Student: The target is the flagellar protein FliT: MNHAPHLYFAWQQLVEKSQLMLRLATEEQWDELIASEMAYVNAVQEIAHLTEEVDPSTTMQEQLRPMLRLILDNESKVKQLLQIRMDELAKLVGQSSVQKSVLSAYGDQGGFVLAPQDNLF

The starting antibody Fv, numbered sequentially along each chain, is: VH: QVQLVQSGAEVKKPGASVKVSCKASGYTFTRLEMHWVRQAPGQGLEWIGYIVPQLGKAYYNQKFKNRVTMTRDTSTSTAYMELSRLRSEDTAVYYCARSPTSRLLYSGIIAIWGQGTTLTVSS VL: DIQMTQSPSSLSASVGDRVTITCKASQSLSFYDDNLLNWYQQKPGKAPKLLIYAASSLQSGVPSRFSGSGSGTDFTLTISPVQAEDFATYYCQQSRKRPFTFGAGTKLELK

Structure prediction before any mutation:
Amino acid sequence: MNHAPHLYFAWQQLVEKSQLMLRLATEEQWDELIASEMAYVNAVQEIAHLTEEVDPSTTMQEQLRPMLRLILDNESKVKQLLQIRMDELAKLVGQSSVQKSVLSAYGDQGGFVLAPQDNLF
Amino acid sequence: QVQLVQSGAEVKKPGASVKVSCKASGYTFTRLEMHWVRQAPGQGLEWIGYIVPQLGKAYYNQKFKNRVTMTRDTSTSTAYMELSRLRSEDTAVYYCARSPTSRLLYSGIIAIWGQGTTLTVSS
Amino acid sequence: DIQMTQSPSSLSASVGDRVTITCKASQSLSFYDDNLLNWYQQKPGKAPKLLIYAASSLQSGVPSRFSGSGSGTDFTLTISPVQAEDFATYYCQQSRKRPFTFGAGTKLELK
């Protein structure tokens, strides 16, 4: 019971971070997207910690379910935009140092936040 | 091709410490959690913990929390696990293993495993 | 911690048989629309290999003769038909809550 506002707030923060990541990817702000990832990863670990303490009530789960769906949808869209960018970079001969940074951060992982096809899901 | 290559077998006396390394290649090391799992001879699997290399934060099975330290070196793409105050019961194969590429709430799935490092603790 | 009870501890089968292995968790492994239960195969002297994740999802490269089912606290791995290369030890593992815990294993032996 006493954890409900804390858990809801943590989920709200994760939604906002996922929306920021989608906006940055949509606006092609790739360096800012890379820089924002650490805060997102930390927020995911915070939710993992909070859900280990107490399972949310049925009512709380119904409130959180649309937030989870939105986060997953945002991650999927960011992955899509990154894949399009990676495909563009692969077609261009002579990749730049900025493009190297994106490839180094996201390349060879089967996409941004979702598992590669050969390792998961 | 993703590879996790671990340091070689160790023989230690009770009370000593061991530090096992796990060098990652074929993916961006900082992006994915690295687990450590052990298996005593003839026994099942036991999760020790994981490190989030991007953050440098580790999360331990409470059973080991006072004796285990997980670290990483991002410049060499290498994870480390140090186990102190060794006992004969710590004799086991120690595996490093990588989570899948999804970060949201699926980090406990263990997809890619190293070859294992045999630790023998004997008087 | 979530205890994982796996049965049987061992069983014998012939090539072509249908085999089922069960895994019971001391707490629900449900997380919204998923069940966070995974299955691994381990052959002697080798690291474990992921077979099934999220109760029923087949890992890439794993033959379709392996299938997983179940929800909540009760889960099943099915191998049908058993092949010669399937004689190994199988572990279930929960990834719902840290510490992530494994079943004790089921050794599948050639009859």
């Amino acid at each position: 019971m006493n954890h409900a506002p804390h858990l809801y707030f943590a989920w709200q923060q994760l939604v906002e971070k996922s929306q920021l990541m989608l906006r940055l990817a949509t606006e092609e702000q790739w360096d800012e997207l890379i820089a924002s990832e650490m805060a997102y990863v930390n927020a995911v670990q915070e939710i993992a910690h909070l859900t280990e303490e107490v399972d949310p009530s049925t009512t709380m789960q119904e409130q959180l379910r649309p937030m989870l769906r939105l986060i997953l949808d945002n991650e999927s869209k960011v992955k899509q935009l990154l894949q399009i960018r990676m495909d563009e970079l692969a077609k261009l001969v002579g990749q730049s140092s900025v493009q190297k940074s994106v490839l180094s951060a996201y390349g060879d992982q089967g996409g941004f936040v979702l598992a590669p096809q050969d390792n998961l899901f | 091709q993703v590879q996790l290559v671990q340091s070689g077998a160790e023989v230690k006396k009770p009370g000593a410490s061991v530090k096992v390394s796990c060098k990652a290649s074929g993916y961006t090391f900082t992006r994915l959690e690295m687990h450590w799992v052990r298996q005593a001879p003839g026994q099942g699997l036991e999760w020790i913990g994981y490190i989030v290399p991007q953050l440098g934060k580790a999360y331990y099975n409470q059973k080991f929390k006072n004796r285990v330290t997980m670290t990483r070196d991002t410049s060499t793409s290498t994870a480390y696990m140090e186990l102190s105050r060794l006992r004969s019961e710590d004799t086991a194969v120690y595996y490093c293993a990588r989570s899948p590429t999804s970060r949201l709430l699926y980090s406990g799935i263990i997809a890619i495993w190293g070859q294992g490092t045999t630790l023998t603790v004997s008087s | 911690d979530i205890q994982m009870t796996q049965s049987p501890s061992s069983l014998s089968a012939s090539v072509g048989d249908r085999v089922t292995i069960t895994c019971k968790a001391s707490q629900s492994l449900s997380f919204y629309d998923d069940n966070l239960l995974n299955w691994y195969q381990q052959k002697p002297g080798k690291a474990p290999k992921l077979l099934i994740y999220a109760a029923s999802s087949l890992q890439s490269g794993v033959p379709s003769r392996f299938s997983g089912s179940g929800s909540g606290t009760d889960f099943t791995l099915t191998i049908s038909p058993v092949q010669a290369e399937d004689f190994a030890t199988y572990y279930c593992q929960q990834s719902r809550k840290r510490p992530f815990t494994f079943g004790a294993g089921t050794k599948l032996e050639l009859k």

Tutor: Every structure and outcome here comes from prediction rather than measurement.

Student: Does heavy-chain R31P with light-chain R96P favour or disfavour binding?

Tutor: It is predicted to disfavour binding. Heavy-chain R31 hydrogen-bonds to the backbone of FliT F112, and light-chain R96 forms a salt bridge with FliT D55. Proline can do neither, but the variant has no reliable pose, and neither mutation can be singled out. The start remains the current lead.

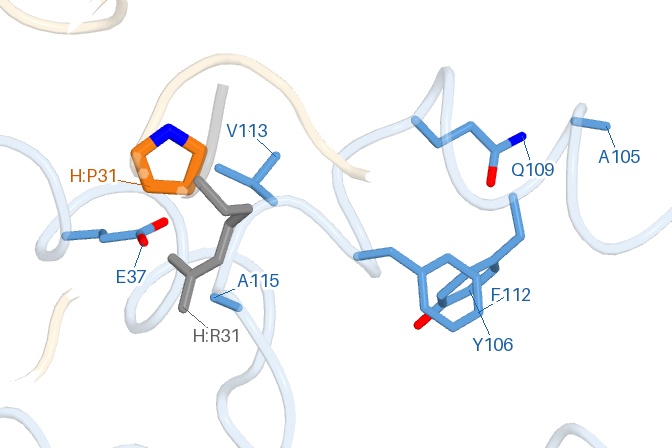
Heavy-chain R31P near FliT E37 and F112, with the old side chain gray, the new one orange and target residues blue. Here and below, any dashes link polar atoms that lie close in one sampled model; the text follows the consensus of the predictions, so the two can differ.

Student: Does heavy-chain R31K with light-chain D33N make the binder stickier?

Tutor: No, far less sticky in the prediction, with no dependable pose. Lysine keeps arginine's charge, while asparagine removes the charge pairing light-chain D33 with FliT R65. That loss may matter, though this trial does not isolate it.

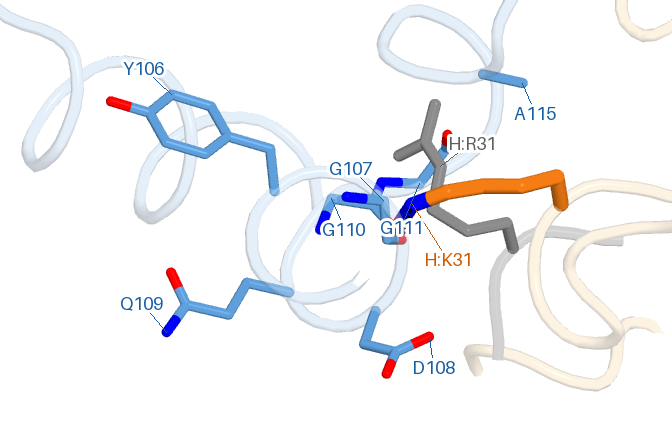
Heavy-chain R31K near FliT Y106, D108 and Q109.

Student: Summarise the binding consequence of heavy-chain S102T.

Tutor: Predicted binding is essentially unaltered, so the mutation is dropped. Serine has no steady contact, whereas threonine's extra bulk meets FliT V113. Meanwhile, heavy-chain K57 loses its hydrogen bond to FliT N42.

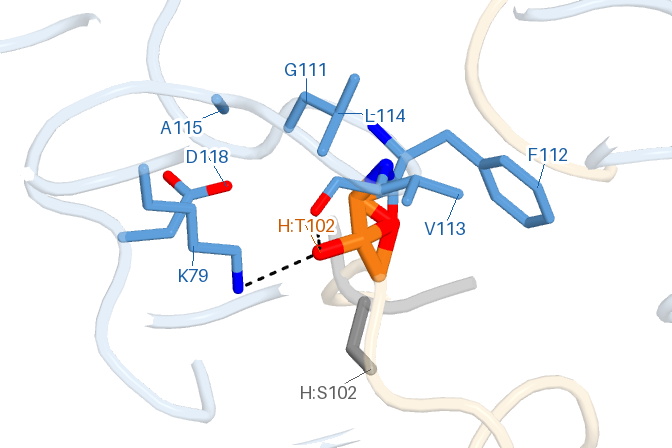
Heavy-chain S102T near FliT F112 and V113.

Student: Does heavy-chain R98N/S102L favour or disfavour binding?

Tutor: It is predicted to do neither. Position 98 makes no steady contact either way. The leucine reaches FliT V41, and heavy-chain R103 gains a salt bridge to FliT E75 but also approaches its positively charged K79. Gains and costs may cancel.

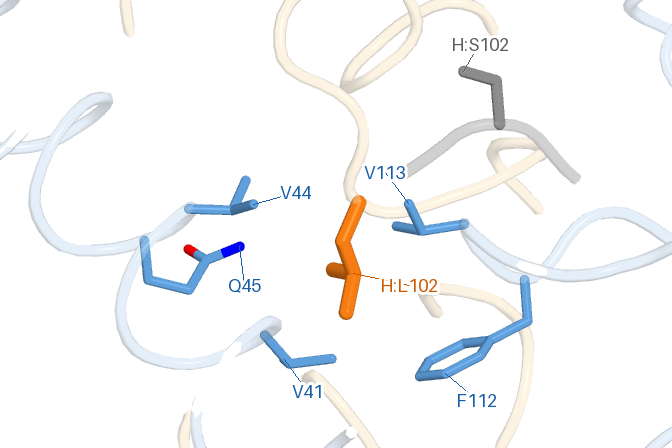
Heavy-chain S102L near FliT V41, V44 and Q45, with the old binder laid onto the new pose.

Student: Does light-chain R98H make the binder stickier?

Tutor: No, it is modelled as far less sticky and cannot be placed reliably. The arginine lies against FliT E52, forming a salt bridge and a backbone hydrogen bond. Histidine, shorter and mostly neutral, probably cannot sustain that pairing.

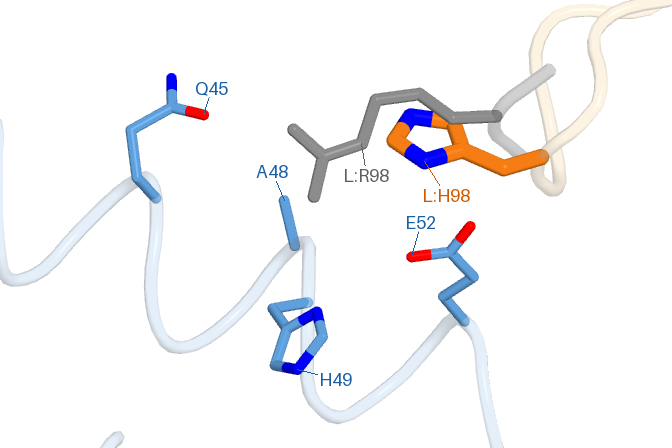
Light-chain R98H near FliT H49 and E52.

Student: What does heavy-chain S102T/L104I do to binding?

Tutor: Expected binding is about the same. Threonine adds a hydrogen bond to the backbone of FliT V113. Isoleucine keeps FliT L14 but trades L68 and I71 for W11, V44 and I47, suggesting that this hydrophobic patch accepts either shape.

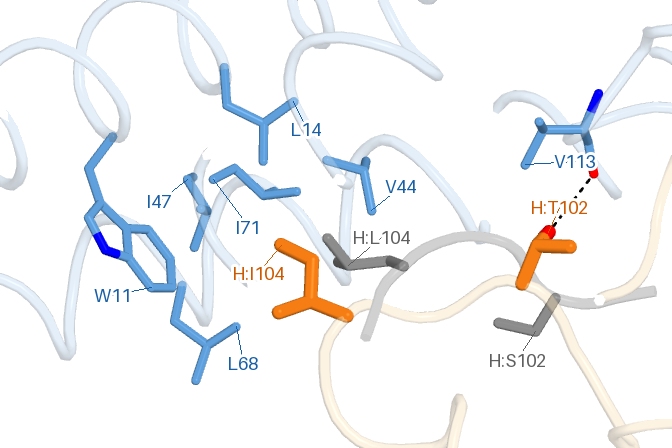
Heavy-chain S102T/L104I among FliT W11, L14, V44, I47 and V113.

Student: Comment on whether light-chain Y53F favours or disfavours binding.

Tutor: It does neither in the prediction. Both rings at this framework position rest against FliT F121, so the hydroxyl appears dispensable. The start is still the current lead.

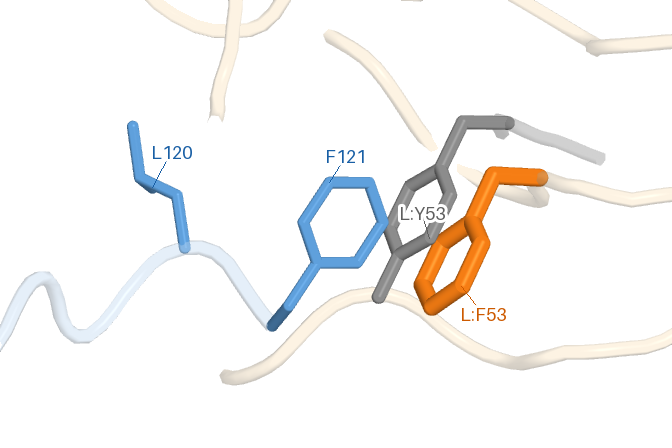
Light-chain Y53F beside FliT L120 and F121.

Student: Is the binder stickier with heavy-chain I112L and light-chain R98L?

Tutor: No, it is predicted to be far less sticky, with no trustworthy pose. Heavy-chain I112 has no steady contact to lose, while leucine cannot replace the salt bridge from light-chain R98 to FliT E52. That loss is the likelier cause, given the histidine result, though both mutations could contribute.

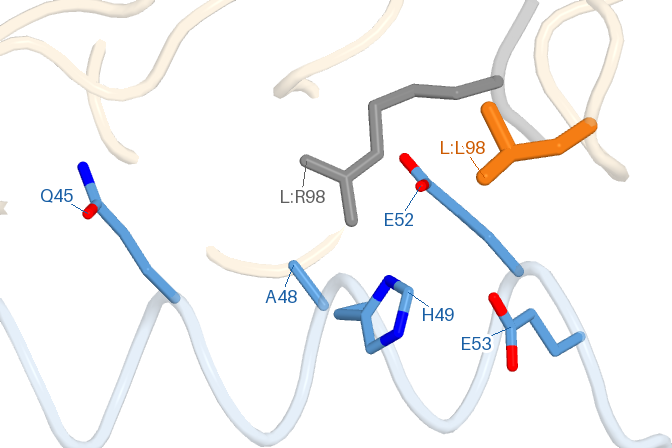
Light-chain R98L near FliT H49, E52 and E53.

Student: Summarise the consequence of light-chain Y32R.

Tutor: Predicted binding is greatly reduced. The tyrosine sits among FliT W11, Q61, L64, R65 and L68. Arginine would bring positive charge into largely hydrophobic surroundings beside R65, a plausible mismatch, although its pose is uncertain.

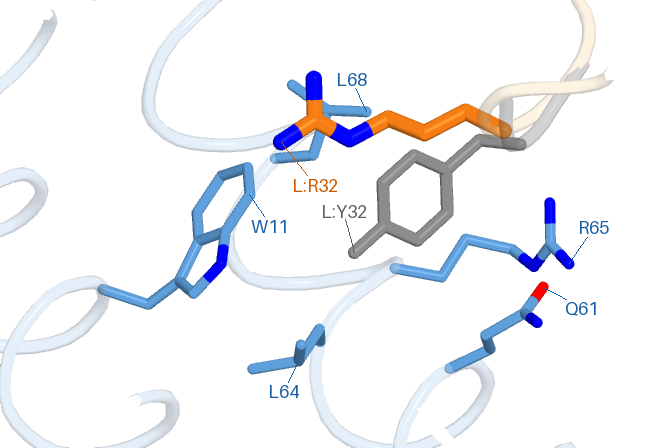
Light-chain Y32R laid onto the earlier design's pose, among FliT W11, L64, R65 and L68.

Student: Does light-chain Y32F favour or disfavour binding?

Tutor: It strongly favours predicted binding and becomes the current lead. Phenylalanine keeps the same neighbours and adds a backbone hydrogen bond to FliT Q61. The pose shifts, bringing heavy-chain Q54 against FliT M38. The site seems to suit an aromatic ring with no hydroxyl to bury.

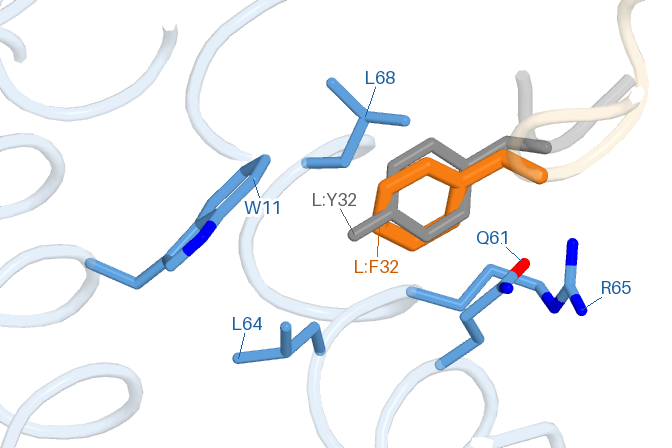
Light-chain Y32F among FliT W11, Q61, L64, R65 and L68.

Student: Does adding heavy-chain Q54L make it stickier?

Tutor: No, about equally sticky as modelled, so it is left out. Glutamine touches FliT M38, while leucine spans E37, M38 and V41 in a shifted pose. The broader contact brings no clear benefit here.

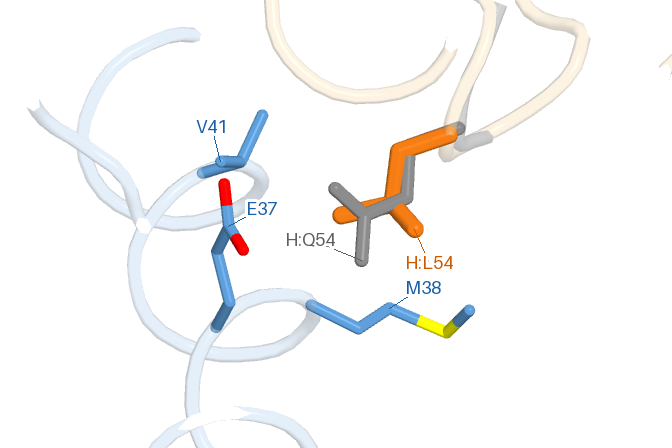
Heavy-chain Q54L beside FliT E37, M38 and V41.

Student: What is the consequence of heavy-chain Y27H/S102L?

Tutor: Computed binding is essentially unaltered, and the current lead stays. Neither residue at 27 holds a steady contact. Leucine again reaches FliT V41, but the pose moves and heavy-chain V52 and Q54 lose their packing against FliT Q45 and M38.

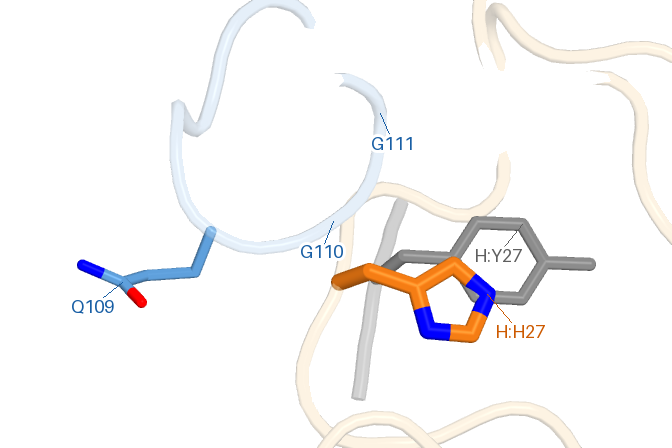
Heavy-chain Y27H near FliT Q109, G110 and G111.

Student: Does light-chain F31L favour or disfavour binding?

Tutor: It is predicted to favour binding and joins the current lead. Phenylalanine lies against FliT T51 and P56, whereas leucine only grazes T51 and Q61, so local contacts do not explain the gain. The smaller residue may let the binder settle differently: heavy-chain Y59 and light-chain R98 now reach FliT H49, and heavy-chain L105 meets FliT A48.

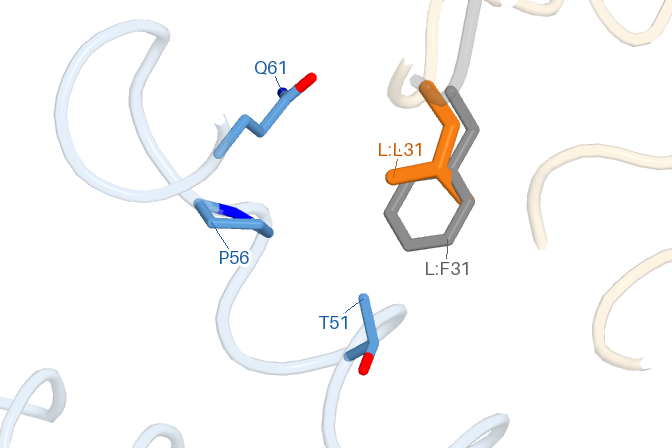
Light-chain F31L near FliT T51, P56 and Q61.

Student: Does heavy-chain Q54H make the binder stickier?

Tutor: No, less sticky by prediction, so it is dropped. Histidine keeps FliT M38 and adds a hydrogen bond to N42, but the pose shifts and heavy-chain L55 loses FliT V41 and N42. Disturbing that neighbour may cost more than the new bond supplies.

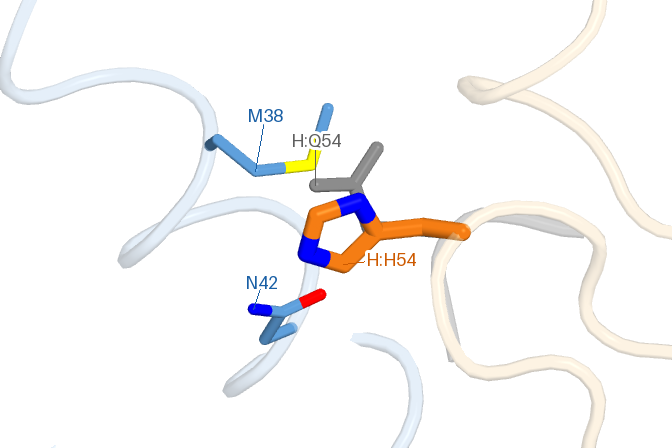
Heavy-chain Q54H beside FliT M38 and N42, with the old binder laid onto the new pose.

Student: Summarise the consequence of heavy-chain L105F.

Tutor: Expected binding is about unchanged, so leucine stays. The larger ring keeps FliT W11 and A48 and adds T51, while heavy-chain I109 loses FliT F121. There seems to be room for bulk, but little reward.

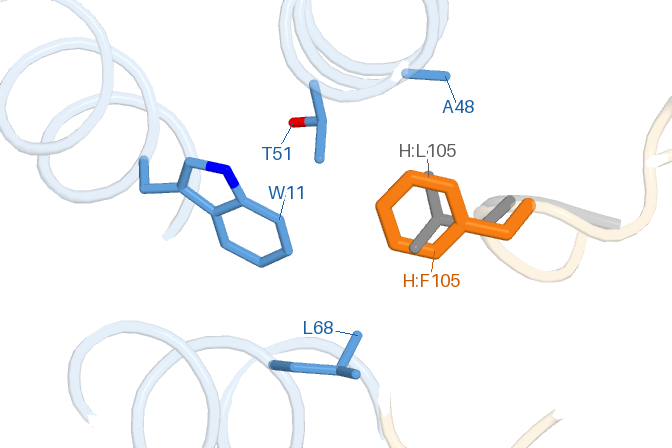
Heavy-chain L105F among FliT W11, A48 and T51.

Student: Does heavy-chain Y27R/Q54L favour or disfavour binding?

Tutor: It favours predicted binding, and both mutations are kept. Arginine reaches FliT Q117, where tyrosine had no steady contact, and leucine extends from FliT M38 to E37 and V41. Heavy-chain P100 also gains a backbone hydrogen bond with FliT L120. Q54L alone makes little difference on an earlier lead and Y27R is never tried alone, so the credit belongs to the pair.

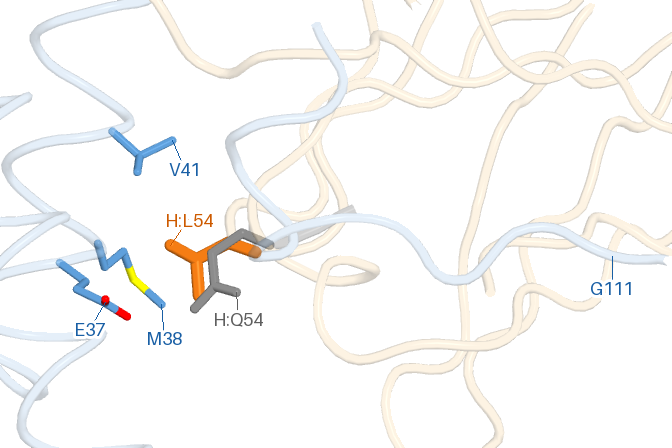
Heavy-chain Q54L near FliT E37, M38, V41 and G111.

Student: Which design ranks highest overall?

Tutor: The one carrying heavy-chain Y27R/Q54L and light-chain F31L/Y32F, with a confidently modelled interface and far better predicted binding than the start: VH: QVQLVQSGAEVKKPGASVKVSCKASGRTFTRLEMHWVRQAPGQGLEWIGYIVPLLGKAYYNQKFKNRVTMTRDTSTSTAYMELSRLRSEDTAVYYCARSPTSRLLYSGIIAIWGQGTTLTVSS VL: DIQMTQSPSSLSASVGDRVTITCKASQSLSLFDDNLLNWYQQKPGKAPKLLIYAASSLQSGVPSRFSGSGSGTDFTLTISPVQAEDFATYYCQQSRKRPFTFGAGTKLELK

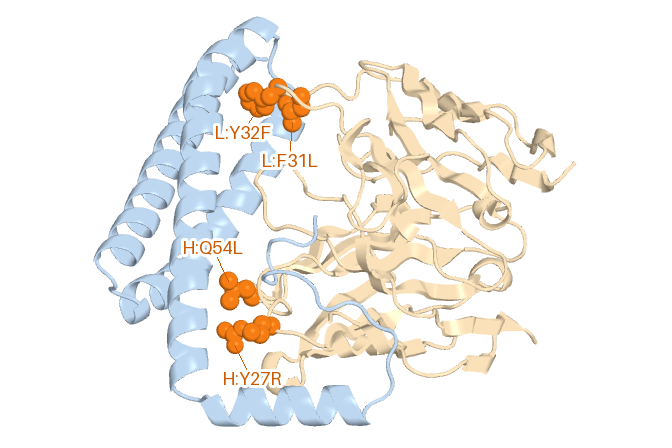
The whole final complex, with FliT pale blue, the binder pale orange and side chains that differ from the start as orange spheres.

Student: What does FliT want from a binder?

Tutor: The predictions favour a hydrophobic centre with complementary charges around it. Light-chain 32 does best as phenylalanine against FliT W11, L64 and L68, with nonpolar heavy-chain 104 and 105 on the same helical surface. Light-chain 98 favours arginine opposite FliT E52. The salt bridges from light-chain D33 and R96 to FliT R65 and D55 also look worth keeping, though that evidence comes from paired mutations.

Elsewhere, they favour leucine over phenylalanine at light-chain 31, and heavy-chain R27 together with L54. They disfavour arginine at light-chain 32, histidine at heavy-chain 54, the paired loop prolines and losing the charge at light-chain 98. Extra contact alone, as at heavy-chain 102 or 105, does not ensure better predicted binding.